The target is a serine protease from Nostocales.

Target sequence: MLIIREADAKSYHCTGTLIYDNLVLTNSHCVLDPETGVLSKKINFLPNFINGRVSNPRDIALVQRVVYGTDFKNGQQDNAKDWAILVLDKPLGRKYGYLGWKSLPSSVLASNPKQYFFVGYSGDFPKSNPGMTAGFEKGCSITGEDAGLLLHDCDTAGGSSGGAIIATIDNQYYIVALNNMEIKNTRTRQDIINTAVKIDFLDRLFSSN

Starting minibinder sequence: GIVTINKGGRRYSMSVRLSGDDDDDDEDGKEKLAKARKIIKETMAEFLASDMTEEEFMKKLEERLFAFDPNLLLLTPQ

Predicted complex (target, then binder):
């Protein structure tokens, strides 16, 4: 879990996913104010946060560096770049593990309905296991792509920004998308479409050899 | 674009877009979106100043935006 503190001493939380020893994946809108583009003052990462507690308080990490896809200053196209990578002051991935990713075309993702899981802290999962996988038992679908964003029907209820969409491939968990936004038609409350950031940017960042 | 408030340890961010064939970039579209953002800011101020629940806030906001222009899409970072 990420605990984010603003300059005005207000705090909020987001989901972060370990992707390497000292790297956490989240949304850009978790680590900067999307209205102003101003980076958050202080960010902590709490590994294995269960029932308001970490297993070891010495494992609470400080975020030393933020790499972000957007500061939201360039209009709606920035929504497809709503990712951030956080560099931790500790190699927590060695202790807690981390997830790999697979950058799959939207057509491949859409051909496998009900095969994905959203992982994050959500208000809609009151029966959440004290473990980390609140939505793990419920399969959801990636249904298409629009304006560079994946469309999906995962239950992502507010208060749990930064969560990833996971696939099981060869009995291993992989990140296949990063949850981003809910789009609602004001004409009816029931026309809800969720979006996710494509994770192909990770291939570009980490394929430099 | 995006309007943001903090309440009760949560951040609430949202923006609006025109649906269908409307162009957000022309002068009429820009004026319409500016008015819609004002509705968002006003409704957020009521939410901050009251014991209104998140559900009541969202319902009121959606009703006001629809009454202003039924072709609006509400975008909420998650």
């Amino acid at each position: 879990m990420l605990i984010i503190r603003e300059a005005d001493a207000k705090s909020y939380h987001c989901t972060g996913t370990l992707i390497y020893d000292n790297l956490v994946l989240t949304n850009s809108h978790c680590v900067l104010d999307p209205e102003t583009g101003v980076l958050s003052k202080k960010i902590n990462f709490l590994p294995n946060f269960i029932n308001g507690r970490v297993s070891n308080p010495r494992d609470i990490a400080l975020v030393q560096r933020v790499v972000y896809g957007t500061d939201f200053k360039n209009g709606q196209q920035d929504n497809a770049k709503d990712w951030a990578i956080l560099v931790l002051d500790k190699p927590l991935g060695r202790k807690y593990g981390y997830l790999g990713w697979k950058s799959l075309p939207s057509s491949v993702l859409a051909s496998n309905p009900k095969q994905y899981f959203f992982v994050g802290y959500s208000g809609d999962f009151p029966k959440s296991n004290p473990g980390m996988t609140a939505g793990f038992e419920k399969g959801c679908s990636i249904t298409g792509e629009d304006a560079g964003l994946l469309l999906h029907d995962c239950d992502t209820a507010g208060g749990s920004s930064g969560g990833a969409i996971i696939a099981t491939i060869d009995n291993q968990y992989y990140i296949v998308a990063l949850n981003n936004m809910e789009i609602k038609n004001t004409r009816t409350r029931q026309d809800i479409i969720n979006t996710a950031v494509k994770i192909d940017f990770l291939d570009r960042l980490f394929s430099s050899n | 674009g995006i309007v943001t408030i903090n309440k009760g340890g949560r951040r609430y961010s949202m923006s609006v877009r025109l649906s269908g064939d409307d162009d957000d970039d022309d002068e009429d579209g820009k004026e319409k979106l500016a008015k819609a953002r004002k509705i968002i800011k006003e409704t957020m101020a009521e939410f901050l100043a009251s014991d209104m629940t998140e559900e009541e806030f969202m319902k009121k906001l959606e009703e006001r935006l629809f009454a202003f222009d039924p072709n609006l899409l509400l975008l909420t970072p998650q």

All structures here are computational predictions, and each mutation's effect is calculated at the modelled interface rather than measured.

Together, V3I and L74W in the binder are predicted to strongly disfavor binding. Ile3, like the valine, only grazes the target's Glu35. Trp74 keeps the backbone hydrogen bond to target Lys184 and adds packing against it, but binder Glu62 stops packing on that lysine and binder Leu73 leaves target Ile183. The large indole may gain its contact at its neighbors' expense.

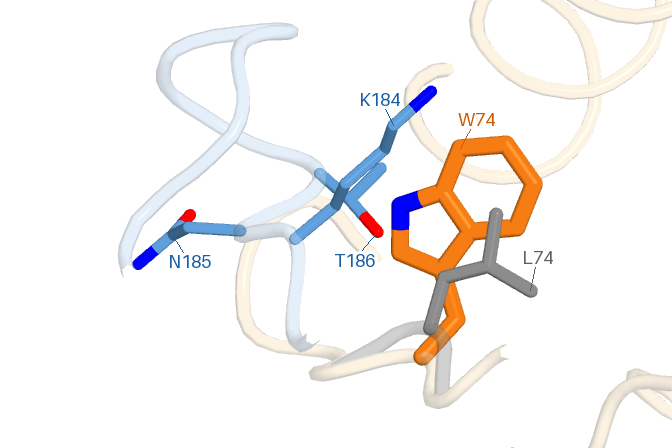
L74W beside target Lys184, Asn185 and Thr186, with the old side chain gray, the new one orange and target residues blue. Each close-up shows one of several predicted models, with close polar atoms joined by dashes; some don't hold up in repeat predictions, and the text doesn't count them.

In the mutant carrying R10N, E62F, L73I and T76D, the predicted interaction is greatly weakened. No reliable pose emerges, so only the old contacts offer clues. Phe62 cannot reproduce the salt bridge to target Lys184, and Asp76 puts a negative charge where the binder's backbone pairs with target Glu182, possibly causing repulsion.

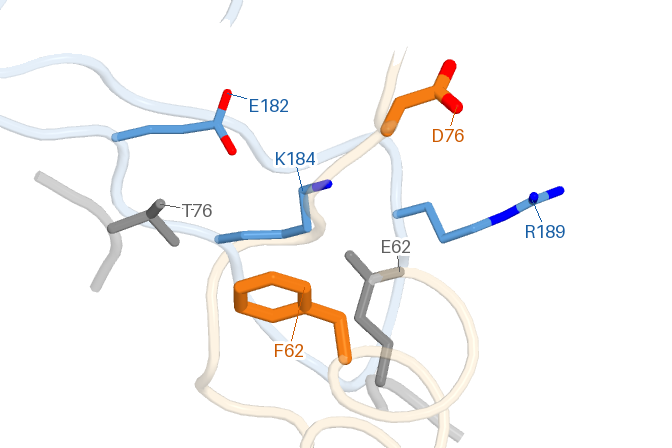
T76D and E62F laid onto the parent pose, near target Glu182, Lys184 and Arg189.

If R11I and L74E are engineered into the binder, it is expected to be a far looser partner, and its placement becomes uncertain. In the parent sequence, Arg11 forms a salt bridge with target Glu6 and hydrogen bonds to the target's Tyr12 and the backbone of His29 and Leu32. An isoleucine side chain can supply none of these, although the new charge at position 74 may also contribute.

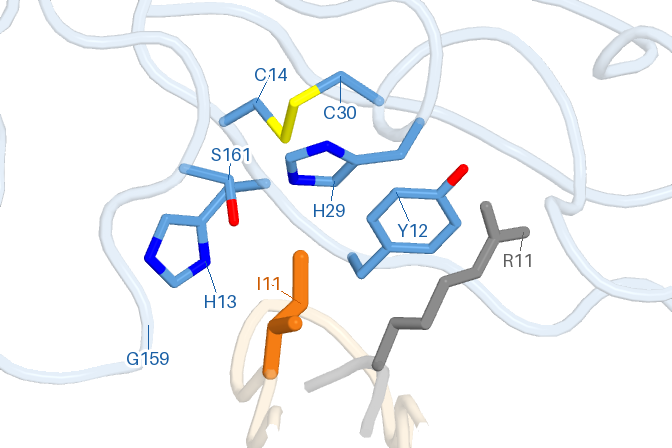
R11I laid onto the parent pose, near target Tyr12, His13 and His29.

Carrying V3L and L73K, the design is predicted to bind much more weakly than the parent sequence, with no dependable pose. Val3 has little target contact to lose, whereas Leu73 rests against the target's Ile183 and Asn185. A charged lysine may be poorly accommodated on that partly nonpolar surface.

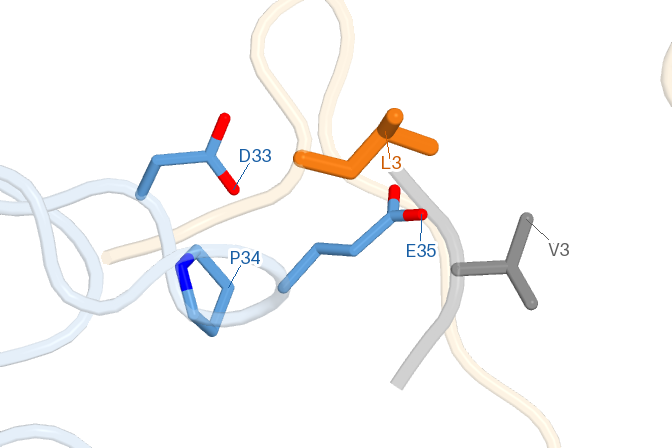
V3L laid onto the parent pose, beside target Asp33, Pro34 and Glu35.

The pair V16K and E62R is computed to heavily disfavor binding, leaving the complex ill defined. Binder Val16 only brushes target Gln76, but Glu62 pairs with target Lys184. Reversing that charge removes the salt bridge and plausibly sets two positive side chains against each other.

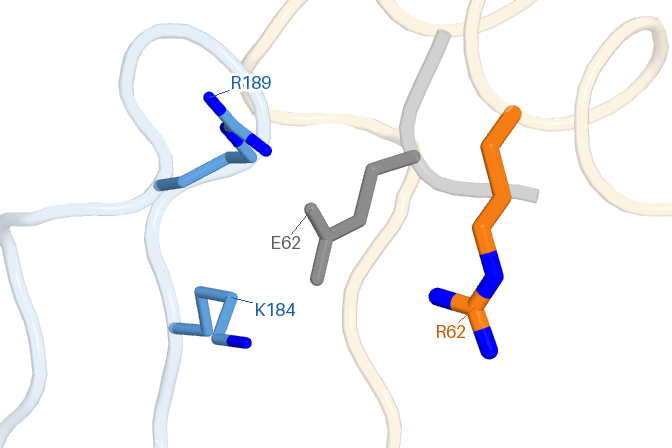
E62R laid onto the parent pose, near target Lys184 and Arg189.

In the mutant combining E62L, F66K, L74F and Q78L, the modelled interaction is much weaker, and the new contacts cannot be trusted. Binder Phe66 originally lies against target Thr186 and Arg187, where a lysine might be repelled. The binder also gives up the charge of Glu62 and the amide of Gln78, which sits against target Met181 and Glu182. No single mutation can be blamed.

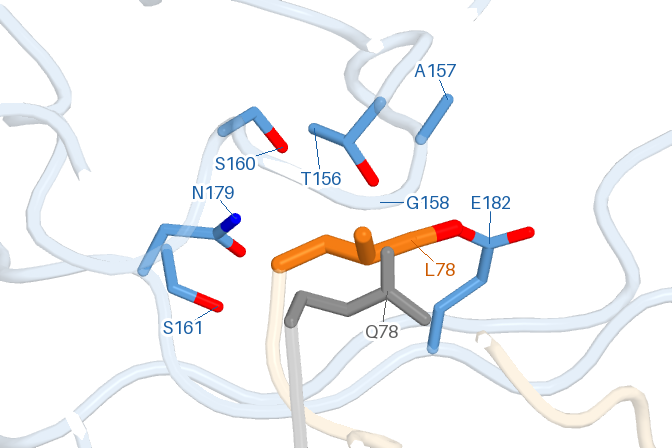
Q78L among target Thr156, Ser161, Asn179 and Glu182.

Introducing R10Q, R11E, D24F and K41R is expected to give the target a far looser partner, with no settled binding mode. Glu11 brings a negative charge to the position that paired with target Glu6, and Phe24 lacks the carboxylate of an aspartate that hydrogen-bonded to target Gln76. These seem likelier causes than the changes at binder Arg10 and Lys41, which make little or no contact.

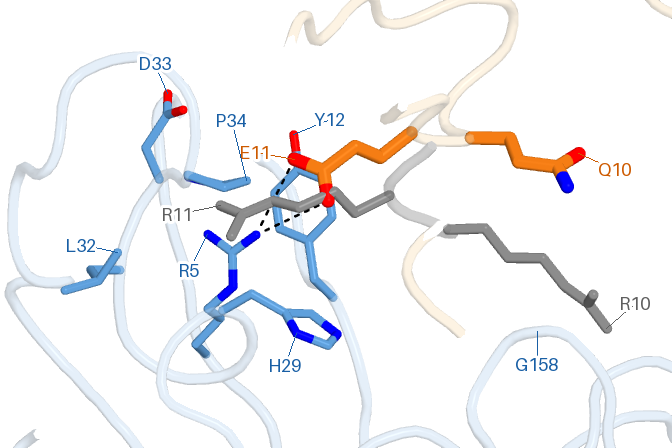
R11E and R10Q near target Arg5, Tyr12, His29 and Asp33.

With I2L and R11N, the binder is predicted to be much weaker than the parent sequence. Leu2 retains packing on the target's Pro34 and Phe72 and also reaches Met181. The short Asn11, however, keeps only packing against target Tyr12, and binder Thr4 and Leu72 each lose a backbone hydrogen bond. New contacts, including a salt bridge from binder Arg17 to target Asp146, apparently do not compensate.

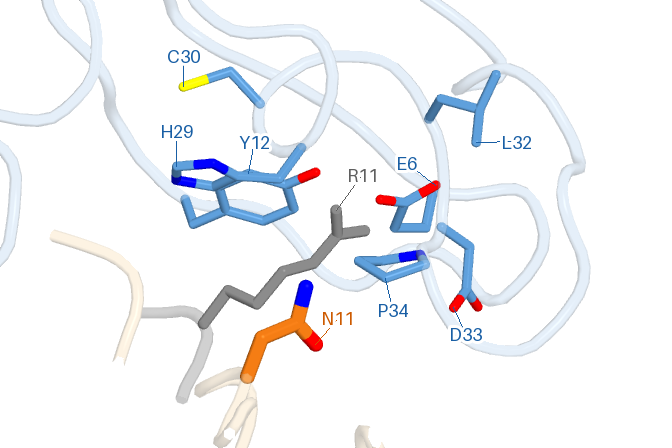
R11N with target Glu6, Tyr12, His29 and Leu32.

T4F and N6Q in the binder's first strand sharply disfavor predicted binding, and no credible pose remains. Thr4 bonds to target Glu35 through its backbone, which phenylalanine could in principle also do, and Asn6 only skims target Lys10 and Tyr12. These contacts do not explain so large a loss.

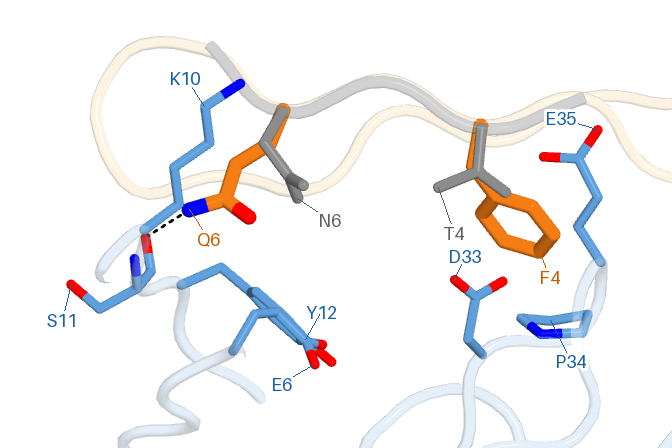
N6Q and T4F near target Lys10, Tyr12, Asp33 and Glu35.

In the V3G, N6Q, R11Y and V16T mutant, the computed interaction is severely weakened. Gly3 stays marginal to the interface, while Gln6 gains packing on target Lys10 and Thr16 a backbone hydrogen bond to target Gln76. Tyr11 merely leans on target Tyr12, so the loss of arginine's polar network may again outweigh gains elsewhere.

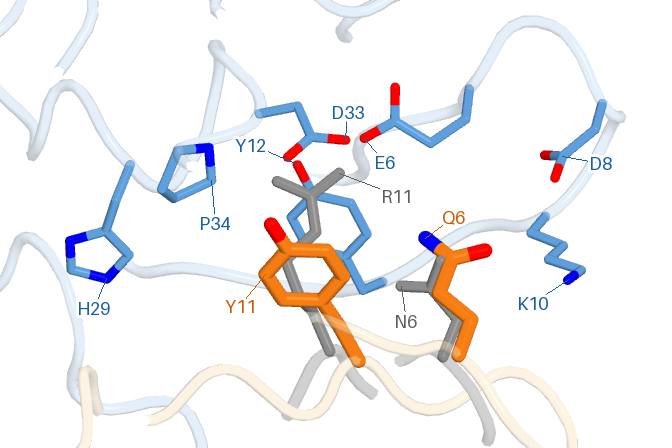
R11Y and N6Q near target Glu6, Lys10 and Tyr12.

If T76V and P77F are built into the binder, the target is predicted to find it a tighter partner. Pro77 touches only the target's His29, whereas Phe77 also reaches its Phe72 and Met181, suggesting that the ring fills a largely hydrophobic patch. Val76, whose branched side chain suits a strand, preserves the backbone pairing with target Glu182 and adds packing on target Lys184. Either mutation may contribute, and both enter the parent sequence.

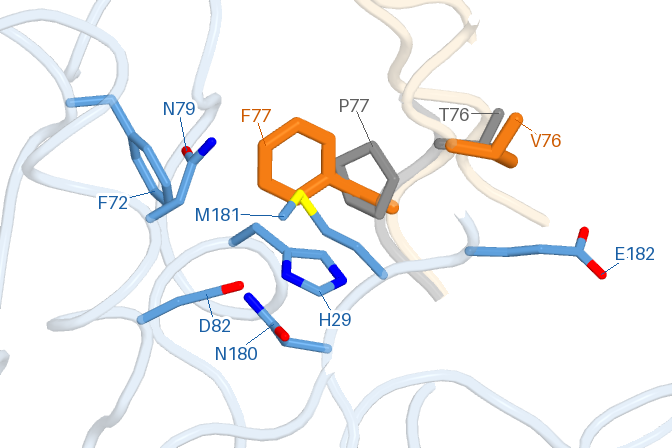
P77F and T76V with target His29, Phe72, Met181 and Glu182.

Carrying G9R, E62R, L65F and L74H, the design is expected to bind far more weakly than this new parent sequence, and it cannot be placed reliably. The charge facing target Lys184 is again reversed. Binder Leu65 and Leu74, which pack on target Thr186 and Lys184 respectively, become rings that may fit less well, while Gly9 is only peripheral to the interface.

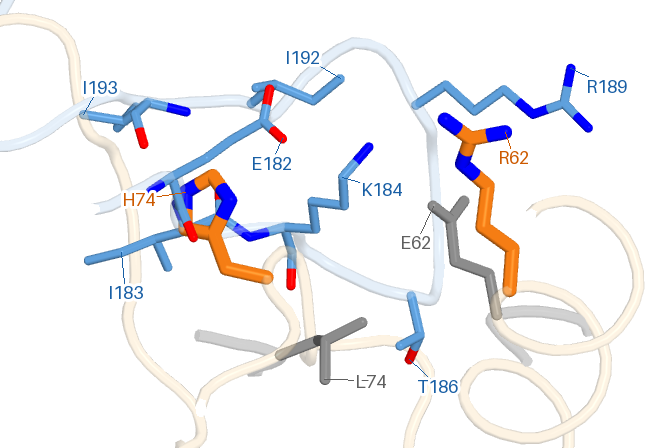
L74H and E62R laid onto the parent pose, near target Lys184, Thr186 and Arg189.

R11Y with L72A is predicted to disfavor binding. Ala72 keeps its hydrogen bond to target Thr186 and adds a backbone pairing there. Tyr11 retains packing on target Tyr12 but loses arginine's salt bridge and hydrogen bonds, making it the likelier cause.

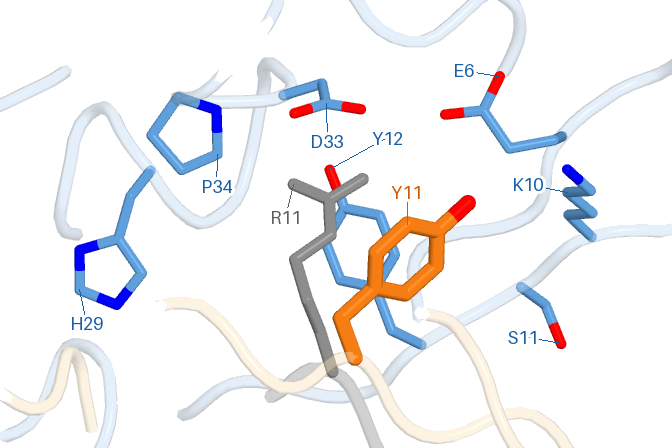
R11Y with target Glu6, Tyr12, His29 and Asp33.

In the R11Y and P70V mutant, the modelled interaction is greatly weakened and the binder shifts on the target. Tyr11 now hydrogen-bonds to target Asp33 and lies along Asp33 to Glu35, while Val70 makes a backbone hydrogen bond to target Arg187. Binder Ile2 loses its hold on target Pro34 and Phe72. The shift may reflect the missing arginine combined with the removal of a rigid loop proline.

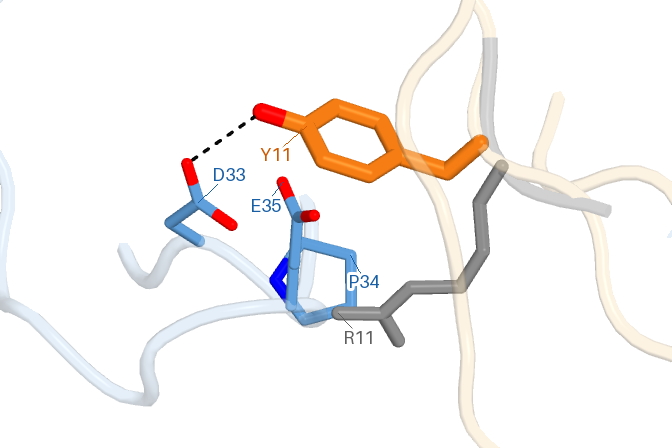
R11Y beside target Asp33, Pro34 and Glu35, with the parent binder laid onto the new pose.

Engineering in I40L, E62L, F66A and L73N is expected to make the binder a tighter partner. Leu62 trades the salt bridge for packing against the target's Lys184, Thr186 and Arg189, plausibly using the aliphatic stems of the two basic residues, and binder Glu63 gains a salt bridge to Arg189. Ala66 still touches target Thr186 but not Arg187, Asn73 contacts target Ile183 instead of Asn185, and Leu40 has no stable target contact. E62L also appeared in an earlier, unfavorable combination, so context seems to matter. All four mutations pass into the parent sequence.

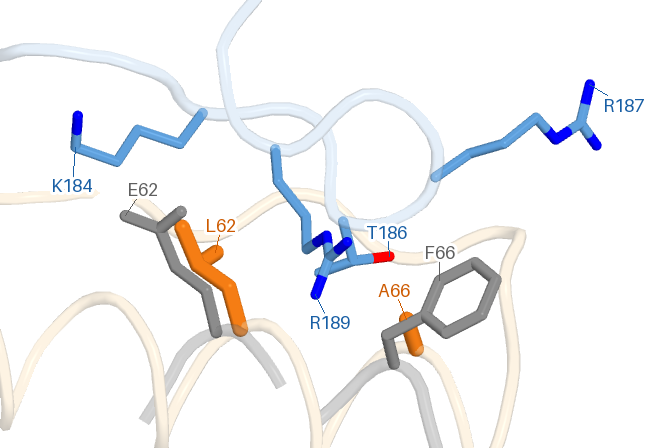
E62L and F66A against target Lys184, Thr186, Arg187 and Arg189.

Bearing E63D and F68H, the binder is predicted to bind about as well as the parent sequence. The shorter Asp63 loses packing on target Arg189 but keeps the salt bridge, suggesting that charge matters more here than length. Position 68 makes no lasting target contact in either form. Neither mutation is retained.

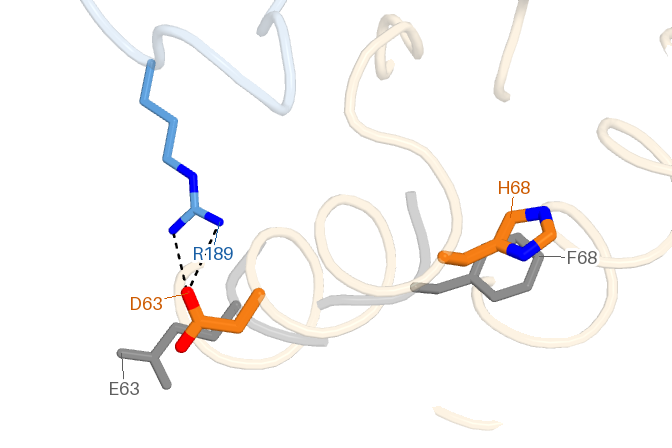
E63D and F68H, shown with target Arg189.

G20D and D22E have an essentially neutral influence on predicted binding. Both lie in a binder loop and make no persistent target contact before or after mutation, which probably explains the result. The parent sequence is unchanged.

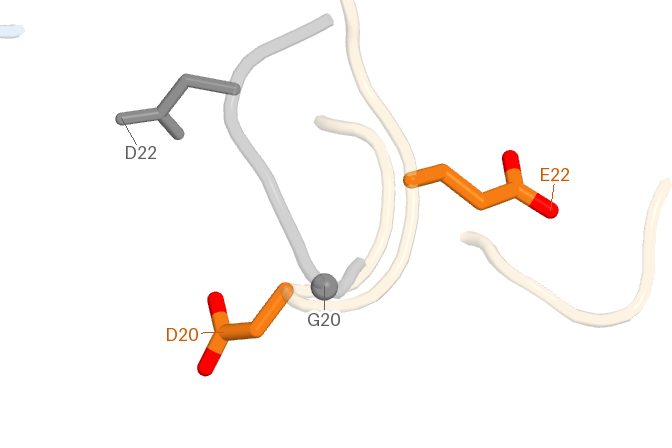
G20D and D22E, with no target residue near enough to be drawn.

The best design overall carries I40L, E62L, F66A, L73N, T76V and P77F. It is predicted to bind far better than the starting minibinder, through a confidently modelled interface.

Final sequence: GIVTINKGGRRYSMSVRLSGDDDDDDEDGKEKLAKARKILKETMAEFLASDMTEEEFMKKLLERLAAFDPNLNLLVFQ

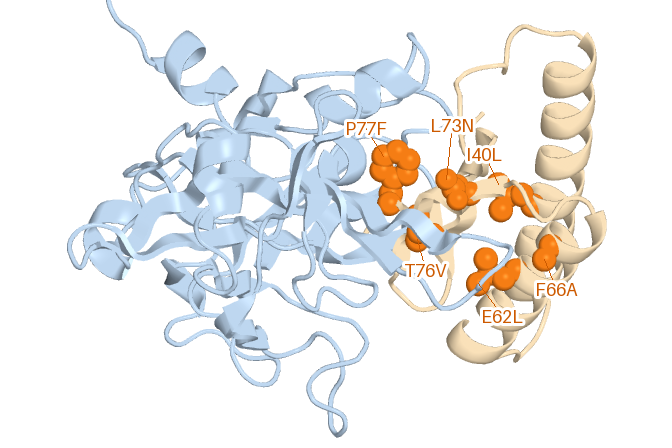
The whole final complex, with the target pale blue, the binder pale orange and side chains that differ from the start as orange spheres.

The predictions favor a binder whose terminal segment pairs, through the backbone of positions 72, 74, 76 and 78, with the target's Thr186, Lys184, Glu182 and Asn180. Along it, they favor valine at 76 together with an aromatic ring at 77 that reaches target His29, Phe72 and Met181. On the binder's second helix, the preferred combination has leucine at 62 against target Lys184, Thr186 and Arg189, alanine at 66, and either acidic residue at 63 to pair with Arg189. Elsewhere, an aliphatic residue at binder position 2 covers target Pro34 and Phe72, and position 11 appears to need arginine for its bonds to the target's Glu6, Tyr12, His29 and Leu32.

The predictions argue against replacing binder Arg11, placing positive charge at 62, 66 or 73, putting an acid at 76, or exchanging Leu74 for a ring or an acid. Because every mutant carries several mutations, each of these preferences is inferred from combinations.